# Nanobody design against a DUF4410 domain-containing protein

The target is a DUF4410 domain-containing protein from Gammaproteobacteria.

Target sequence: MKRSFGLITLLSLFMLAGCATTPADVAGAGTQLETRQIQTREYDTLDKAMTMRSVIATLQDLGFTIDQADAELGTVTATRLHEYTMRMTVTVVQKEGRRISVRANARVGENSVTDANTYQDFFVVLDKAMFLTLHKVD

Starting nanobody, numbered sequentially along the chain: QVQLVESGGGLVRTGGSLRLSCAASGSSLGSNNVKWYRQAPGLQREWIATIFPRRKNDYASSVEGRFTGSRENEETVYLYLNNLEPEDTAVYYCEVFDMETLGNYWGQGTQVTVSS

In silico complex, binder last:
Amino acid sequence: MKRSFGLITLLSLFMLAGCATTPADVAGAGTQLETRQIQTREYDTLDKAMTMRSVIATLQDLGFTIDQADAELGTVTATRLHEYTMRMTVTVVQKEGRRISVRANARVGENSVTDANTYQDFFVVLDKAMFLTLHKVD
Amino acid sequence: QVQLVESGGGLVRTGGSLRLSCAASGSSLGSNNVKWYRQAPGLQREWIATIFPRRKNDYASSVEGRFTGSRENEETVYLYLNNLEPEDTAVYYCEVFDMETLGNYWGQGTQVTVSS
């Protein structure tokens, strides 16, 4: 039969604190603002479910395995195990109007990843997936 | 519903080879990452490989160059174990994340025993 023992272990890792920024990052305030800008993109769509599917596909293409996805919270957590462990948390939030916001937070151990290339790589792939999805509907 | 069955394990001498199989029903392996883990008695489960649908596979450093994964079809993935050593003795599991249920699934495992 099916076995889903990872759910209990992964529940303790779904601290969505990754979307929160702290004043401790104030020493590089301009750099922190730039980091938050590269961690977030907005898409002109109402389709949260399709956006979640695109996020999951993007993570898998980049070598992550999905730990958990929660459609109600709009969260996906994933881990890349090759060479070193990186954990990615992606949050999908419906905004007012016809927009959906996608925010990514990567961690290595307890440290947030601030490297712009990590987030650029994610969003380049996600943008392509989202563009094809949004423009193929017609 | 997703069900996975691992097979192909057995007893083999040091330096020998085995082919493990991960067979799925209720899900297509061709569109999902298939992860391979192993667990030796008394040890934590160890990730050893991820077989991707659209990119090069990843391997743990402990097995890279000796283990190779391949996709046979939509329902079956293989893991080839070459140059086996006694330290490779473990139960081997495959695992998949299913997009429809948003859950992770794995089978019962298949035992690999490598004798000196």

All structures and effects on binding here are computational predictions, not measurements.

1. F97N+Y105I. In the binder's CDR3, Phe97 rests against target Ile56, Ile66 and Ala69, while Tyr105 has no steady contact. Predicted binding is worse than that of the parent sequence, which is replaced only when a mutant improves on it. Asn97 keeps only Ile66, and Ile105 stays out of contact. A small polar side chain probably covers this hydrophobic patch poorly.

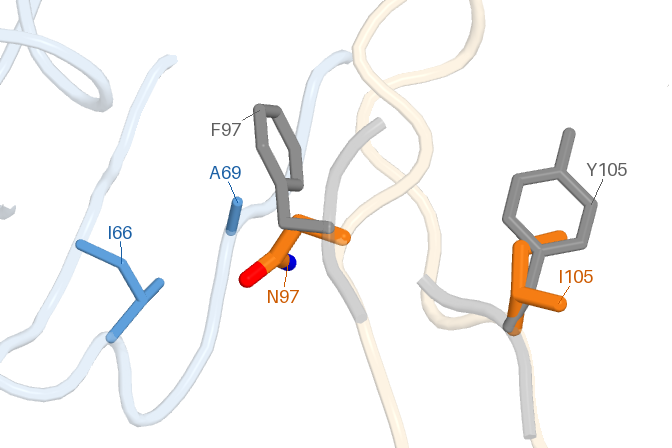
F97N+Y105I near target Ile66 and Ala69, with the old binder overlaid on the new pose, old side chains gray, new ones orange and target residues blue. In every panel, a dashed line is a polar contact in that particular model; only those that persist from model to model count as bonds in the text.

2. M99R+N104F. Binder Met99 lies against target Arg53 and Ile56, and Asn104 hydrogen-bonds to the target backbone at Ile66 and Asp67. In this mutant, modelled recognition is far poorer than in the parent sequence. Arg99 reaches target Ala57 and Gln60 instead, and Phe104 replaces both hydrogen bonds with packing. The lost bonds or a positive charge near Arg53 could be responsible.

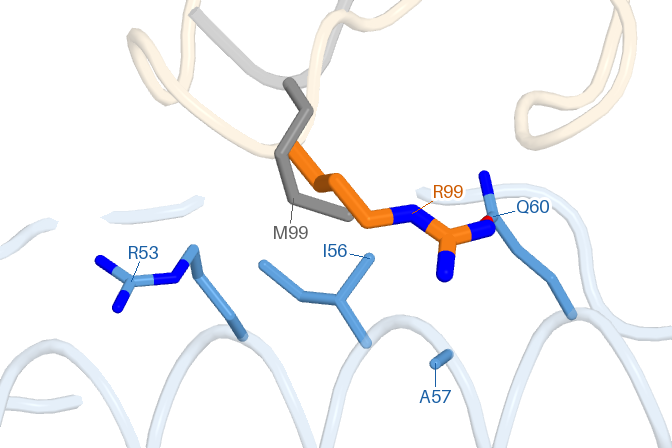
M99R with target Arg53, Ile56, Ala57 and Gln60.

3. F97L+Y105L. Leucine replaces both binder Phe97, on the hydrophobic patch, and the noncontacting Tyr105. The net prediction is poorer binding. Leu97 keeps target Ile56 and Ala69 but loses Ile66, and Leu105 finds no steady partner. Leucine may be too small to span the patch.

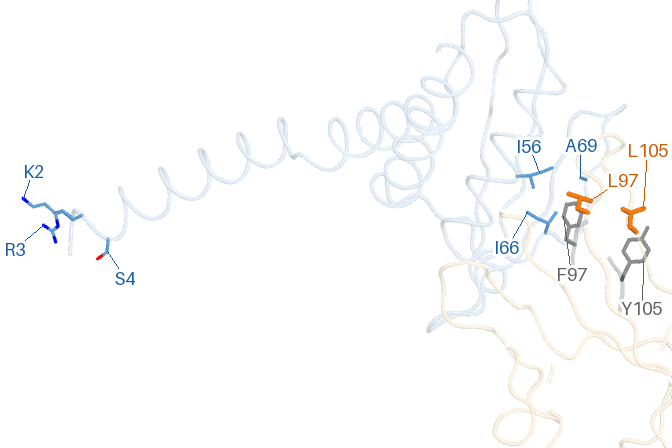
F97L+Y105L with target residues including Ile56, Ile66 and Ala69.

4. R54A+F97L. Binder Arg54, in CDR2, forms a salt bridge with target Asp61, and Phe97 covers the hydrophobic patch. The model suggests that these mutations leave affinity far lower than before. No reliable pose emerges, so the new contacts are unknown. Alanine cannot form the salt bridge, which may compound the loss of the ring.

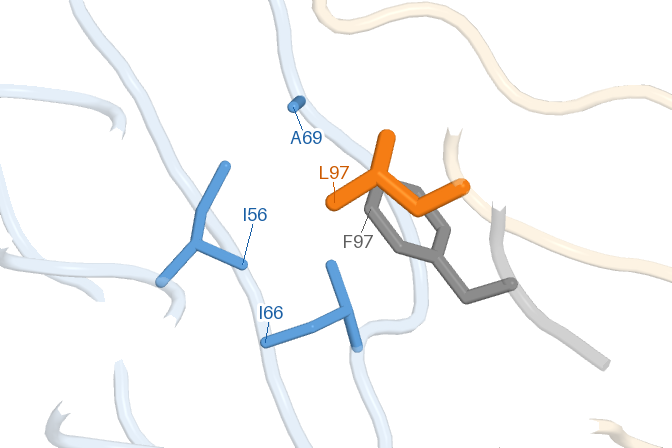
F97L with target Ile56, Ile66 and Ala69.

5. F52S+D58H. In CDR2, Phe52 sits on target Gly63 and Asp58 touches target His82. Binding is expected to be far worse than that of the parent sequence. The binder cannot be placed with confidence. Glycine leaves the target backbone exposed, and serine may be too small and polar to cover it, though His58 could also contribute.

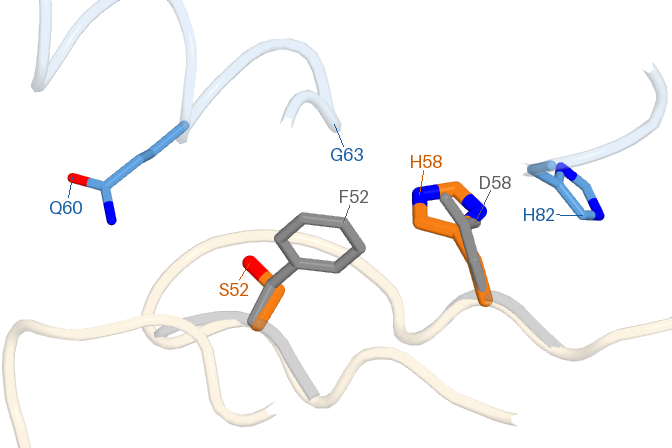
F52S+D58H overlaid on the parent's pose, with target Gln60, Gly63 and His82.

6. L102Y+Y105V. In CDR3, Leu102 touches target Ala69, and Tyr105 has no stable partner. Predicted recognition of the target is poorer in this mutant. Tyr102 reaches target Met52, Ala69, Asp70 and Ala71, while Val105 makes no steady contact. However, the pose shifts, and binder Asp58 and Asn104 lose target His82 and Asp67, respectively. Accommodating the hydroxyl may be costly, or Tyr105 may support the loop.

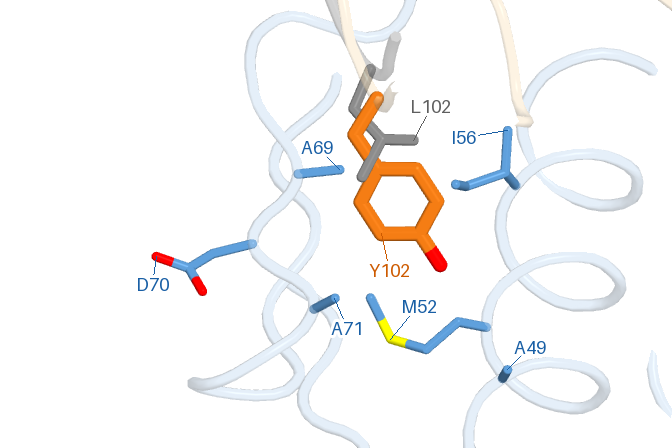
L102Y with target residues including Met52, Ala69, Asp70 and Ala71.

7. L102V+N104Q. Binder Leu102 meets target Ala69, and Asn104 bonds to the backbone of the same target strand. The computed result is far poorer binding. With no dependable pose, contacts cannot explain it. Both mutations preserve chemical character but alter length, so reach may matter here.

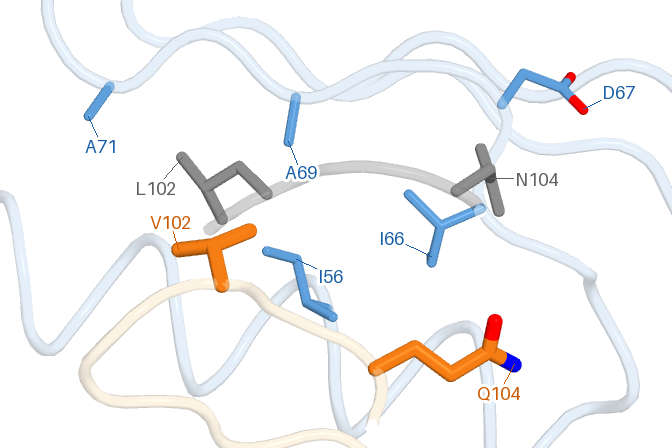
L102V+N104Q with target Ile56, Ile66, Asp67, Ala69 and Ala71.

8. F52P+M99L. Binder Phe52 covers target Gly63, and Met99 leans on the target helix at Arg53 and Ile56. The model puts affinity far lower than before. It settles on no convincing arrangement of the complex. Proline may distort the CDR2 backbone, but its effect cannot be separated from that of Leu99.

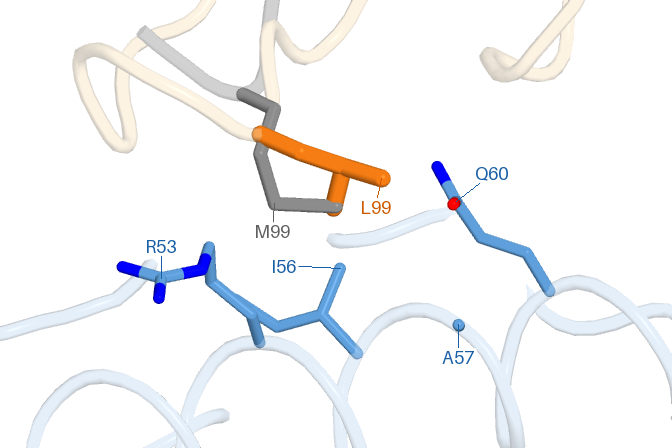
M99L with target Arg53, Ile56, Ala57 and Gln60.

9. N33Q+R55Y. Asn33, in CDR1, touches target Gln60 and hydrogen-bonds to the backbone of target Phe64, while Arg55, in CDR2, contacts target Gly63. Predicted binding is better than that of the parent sequence, and both mutations carry forward. Gln33 lies along target Thr65 and Ile66, bonds to the Ile66 backbone, and uses its own backbone to bond to Gln60. Tyr55 covers target Leu62, Gly63 and His82. The longer amide, the broad ring or both may explain the gain.

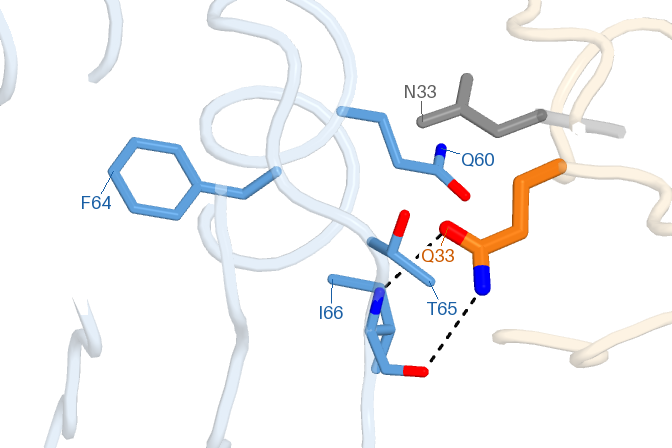
N33Q with target Gln60, Phe64, Thr65 and Ile66.

10. D58Y+L102F. In the new parent sequence, Asp58 only grazes target His82, and Leu102 contacts target Met52, Ala69 and Ala71. Modelled recognition improves, and this mutant becomes the parent sequence. Tyr58 hydrogen-bonds to the backbone of target Gly63. Phe102 keeps leucine's partners and adds Ala49, Arg53 and Ile56 on the target helix. A ring without a hydroxyl plausibly suits this largely nonpolar surface, although either mutation could supply the gain.

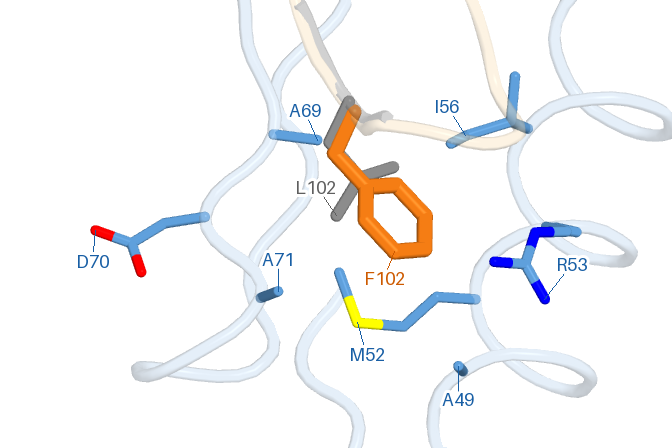
L102F with target residues including Ala49, Met52, Arg53, Ile56, Ala69 and Ala71.

11. F52L+M99V. Binder Phe52 now touches target Gln60, Gly63, Phe64 and Thr65. Binder Met99 contacts target Arg53, Ile56 and Ala57, and its backbone bonds to Arg53. The overall prediction is improved binding, so both mutations are kept. Leu52 retains only Gly63 and Phe64, and Val99 only the backbone bond, so their own contacts do not explain the gain. Smaller side chains may let neighbours settle: binder Arg54 gains packing against target Asp61 and a bond to the Ala57 backbone.

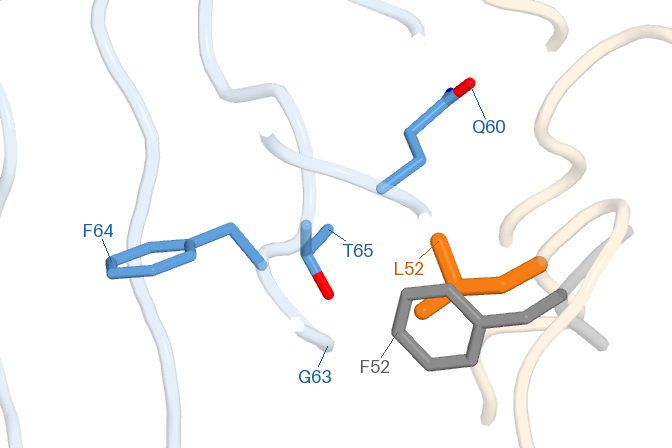
F52L with target Gln60, Gly63, Phe64 and Thr65.

12. K35D+E100D. Lys35, in CDR1, touches target Thr65, and Glu100, in CDR3, holds target Arg53 through a salt bridge and a backbone hydrogen bond. The model suggests lower affinity than before. Asp35 has no steady contact, and Asp100 keeps only the backbone bond. Aspartate may be too short at either site, and it also reverses the charge at position 35.

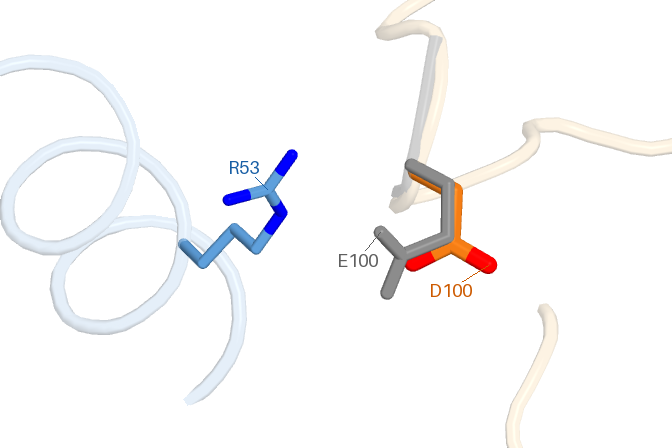
E100D with target Arg53.

13. R54S+Y58V. Binder Arg54 pairs with target Asp61 and bonds to the Ala57 backbone, while Tyr58 hydrogen-bonds to target Gly63 and His82. Predicted binding is about on par with that of the parent sequence, which is retained. Ser54 hydrogen-bonds to Asp61, and Val58 just brushes target Leu81. New bonds from binder Thr50 to target Thr65 and from binder Asn104 to the target's Asp67 backbone may offset the losses.

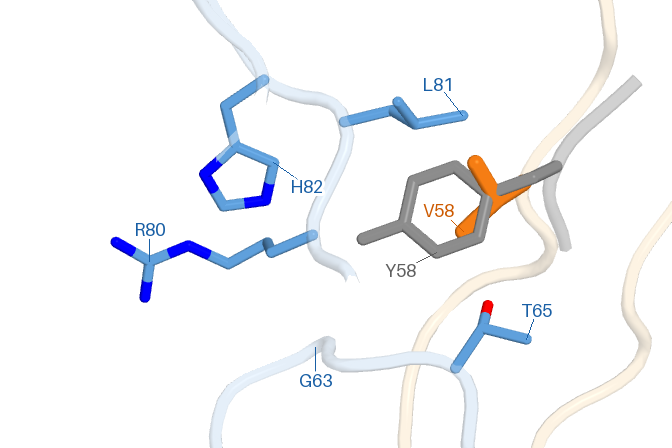
Y58V with target Gly63, Thr65, Arg80, Leu81 and His82.

14. T50N+F97L. Thr50, in CDR2, rests on target Thr65, and Phe97 still spans target Ile56, Ile66 and Ala69. Computed recognition is poorer than in the parent sequence. Asn50 adds a hydrogen bond to Thr65, but Leu97 reaches only Ile66. Incomplete coverage of the patch is again the likely cost.

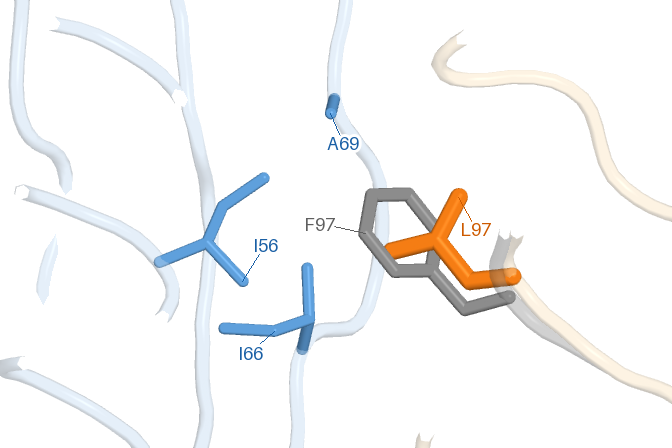
F97L with target Ile56, Ile66 and Ala69.

15. Y55H+F97P. Binder Tyr55 lies against target Leu62, Gly63 and His82 and hydrogen-bonds to the last, while binder Phe97 covers the hydrophobic patch. The prediction is far poorer binding. His55 keeps only Gly63, and Pro97 has no steady contact. Both sites probably suffer from the lost packing, and proline may also distort the base of CDR3.

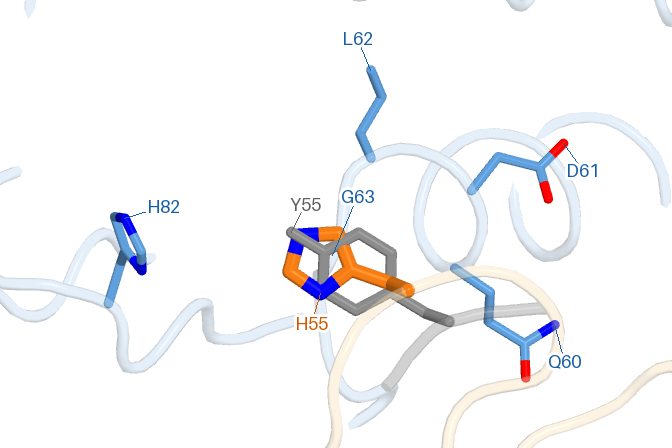
Y55H with target Gln60, Asp61, Leu62, Gly63 and His82.

The best design is mutant 11, which carries N33Q+F52L+R55Y+D58Y+M99V+L102F. It has a confidently modelled interface and is predicted to bind far better than the starting nanobody.

Final sequence: QVQLVESGGGLVRTGGSLRLSCAASGSSLGSNQVKWYRQAPGLQREWIATILPRYKNYYASSVEGRFTGSRENEETVYLYLNNLEPEDTAVYYCEVFDVETFGNYWGQGTQVTVSS

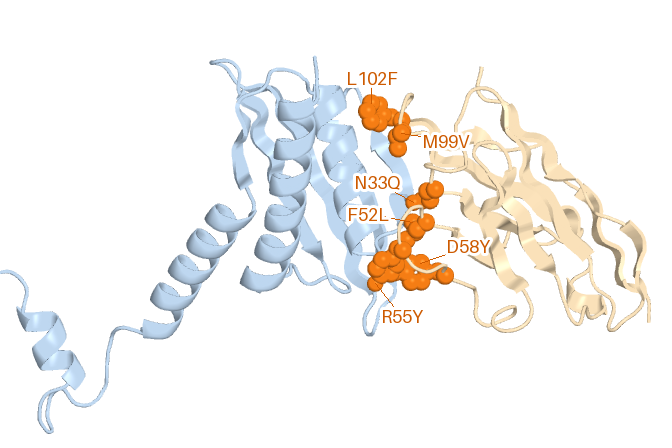
The final complex, with the target pale blue, the binder pale orange and side chains that differ from the start as orange spheres.

The predictions favor a binder that covers the nonpolar surface between the target's helix and strand, around Ile56 and Ala69, with phenylalanines at binder positions 97 and 102. Around target Gly63 and His82, they favor a hydrophobic residue such as leucine at 52 and tyrosine at 55. Polar contacts in the best design come from binder Gln33, which reaches the target's Ile66 backbone, and from binder Glu100 and Arg54, which pair with target Arg53 and Asp61. Valine suffices at 99, and serine at 54 with valine at 58 does about as well as arginine with tyrosine.

Changes to avoid in the binder, by these predictions, are smaller residues at 97, serine or proline at 52, arginine at 99, aspartate at 35 and 100 together, and replacement of Asn104. Every mutant lacking Tyr105 also fares worse, although that residue has no steady target contact. Because all mutations come in pairs, each single-position preference remains an inference.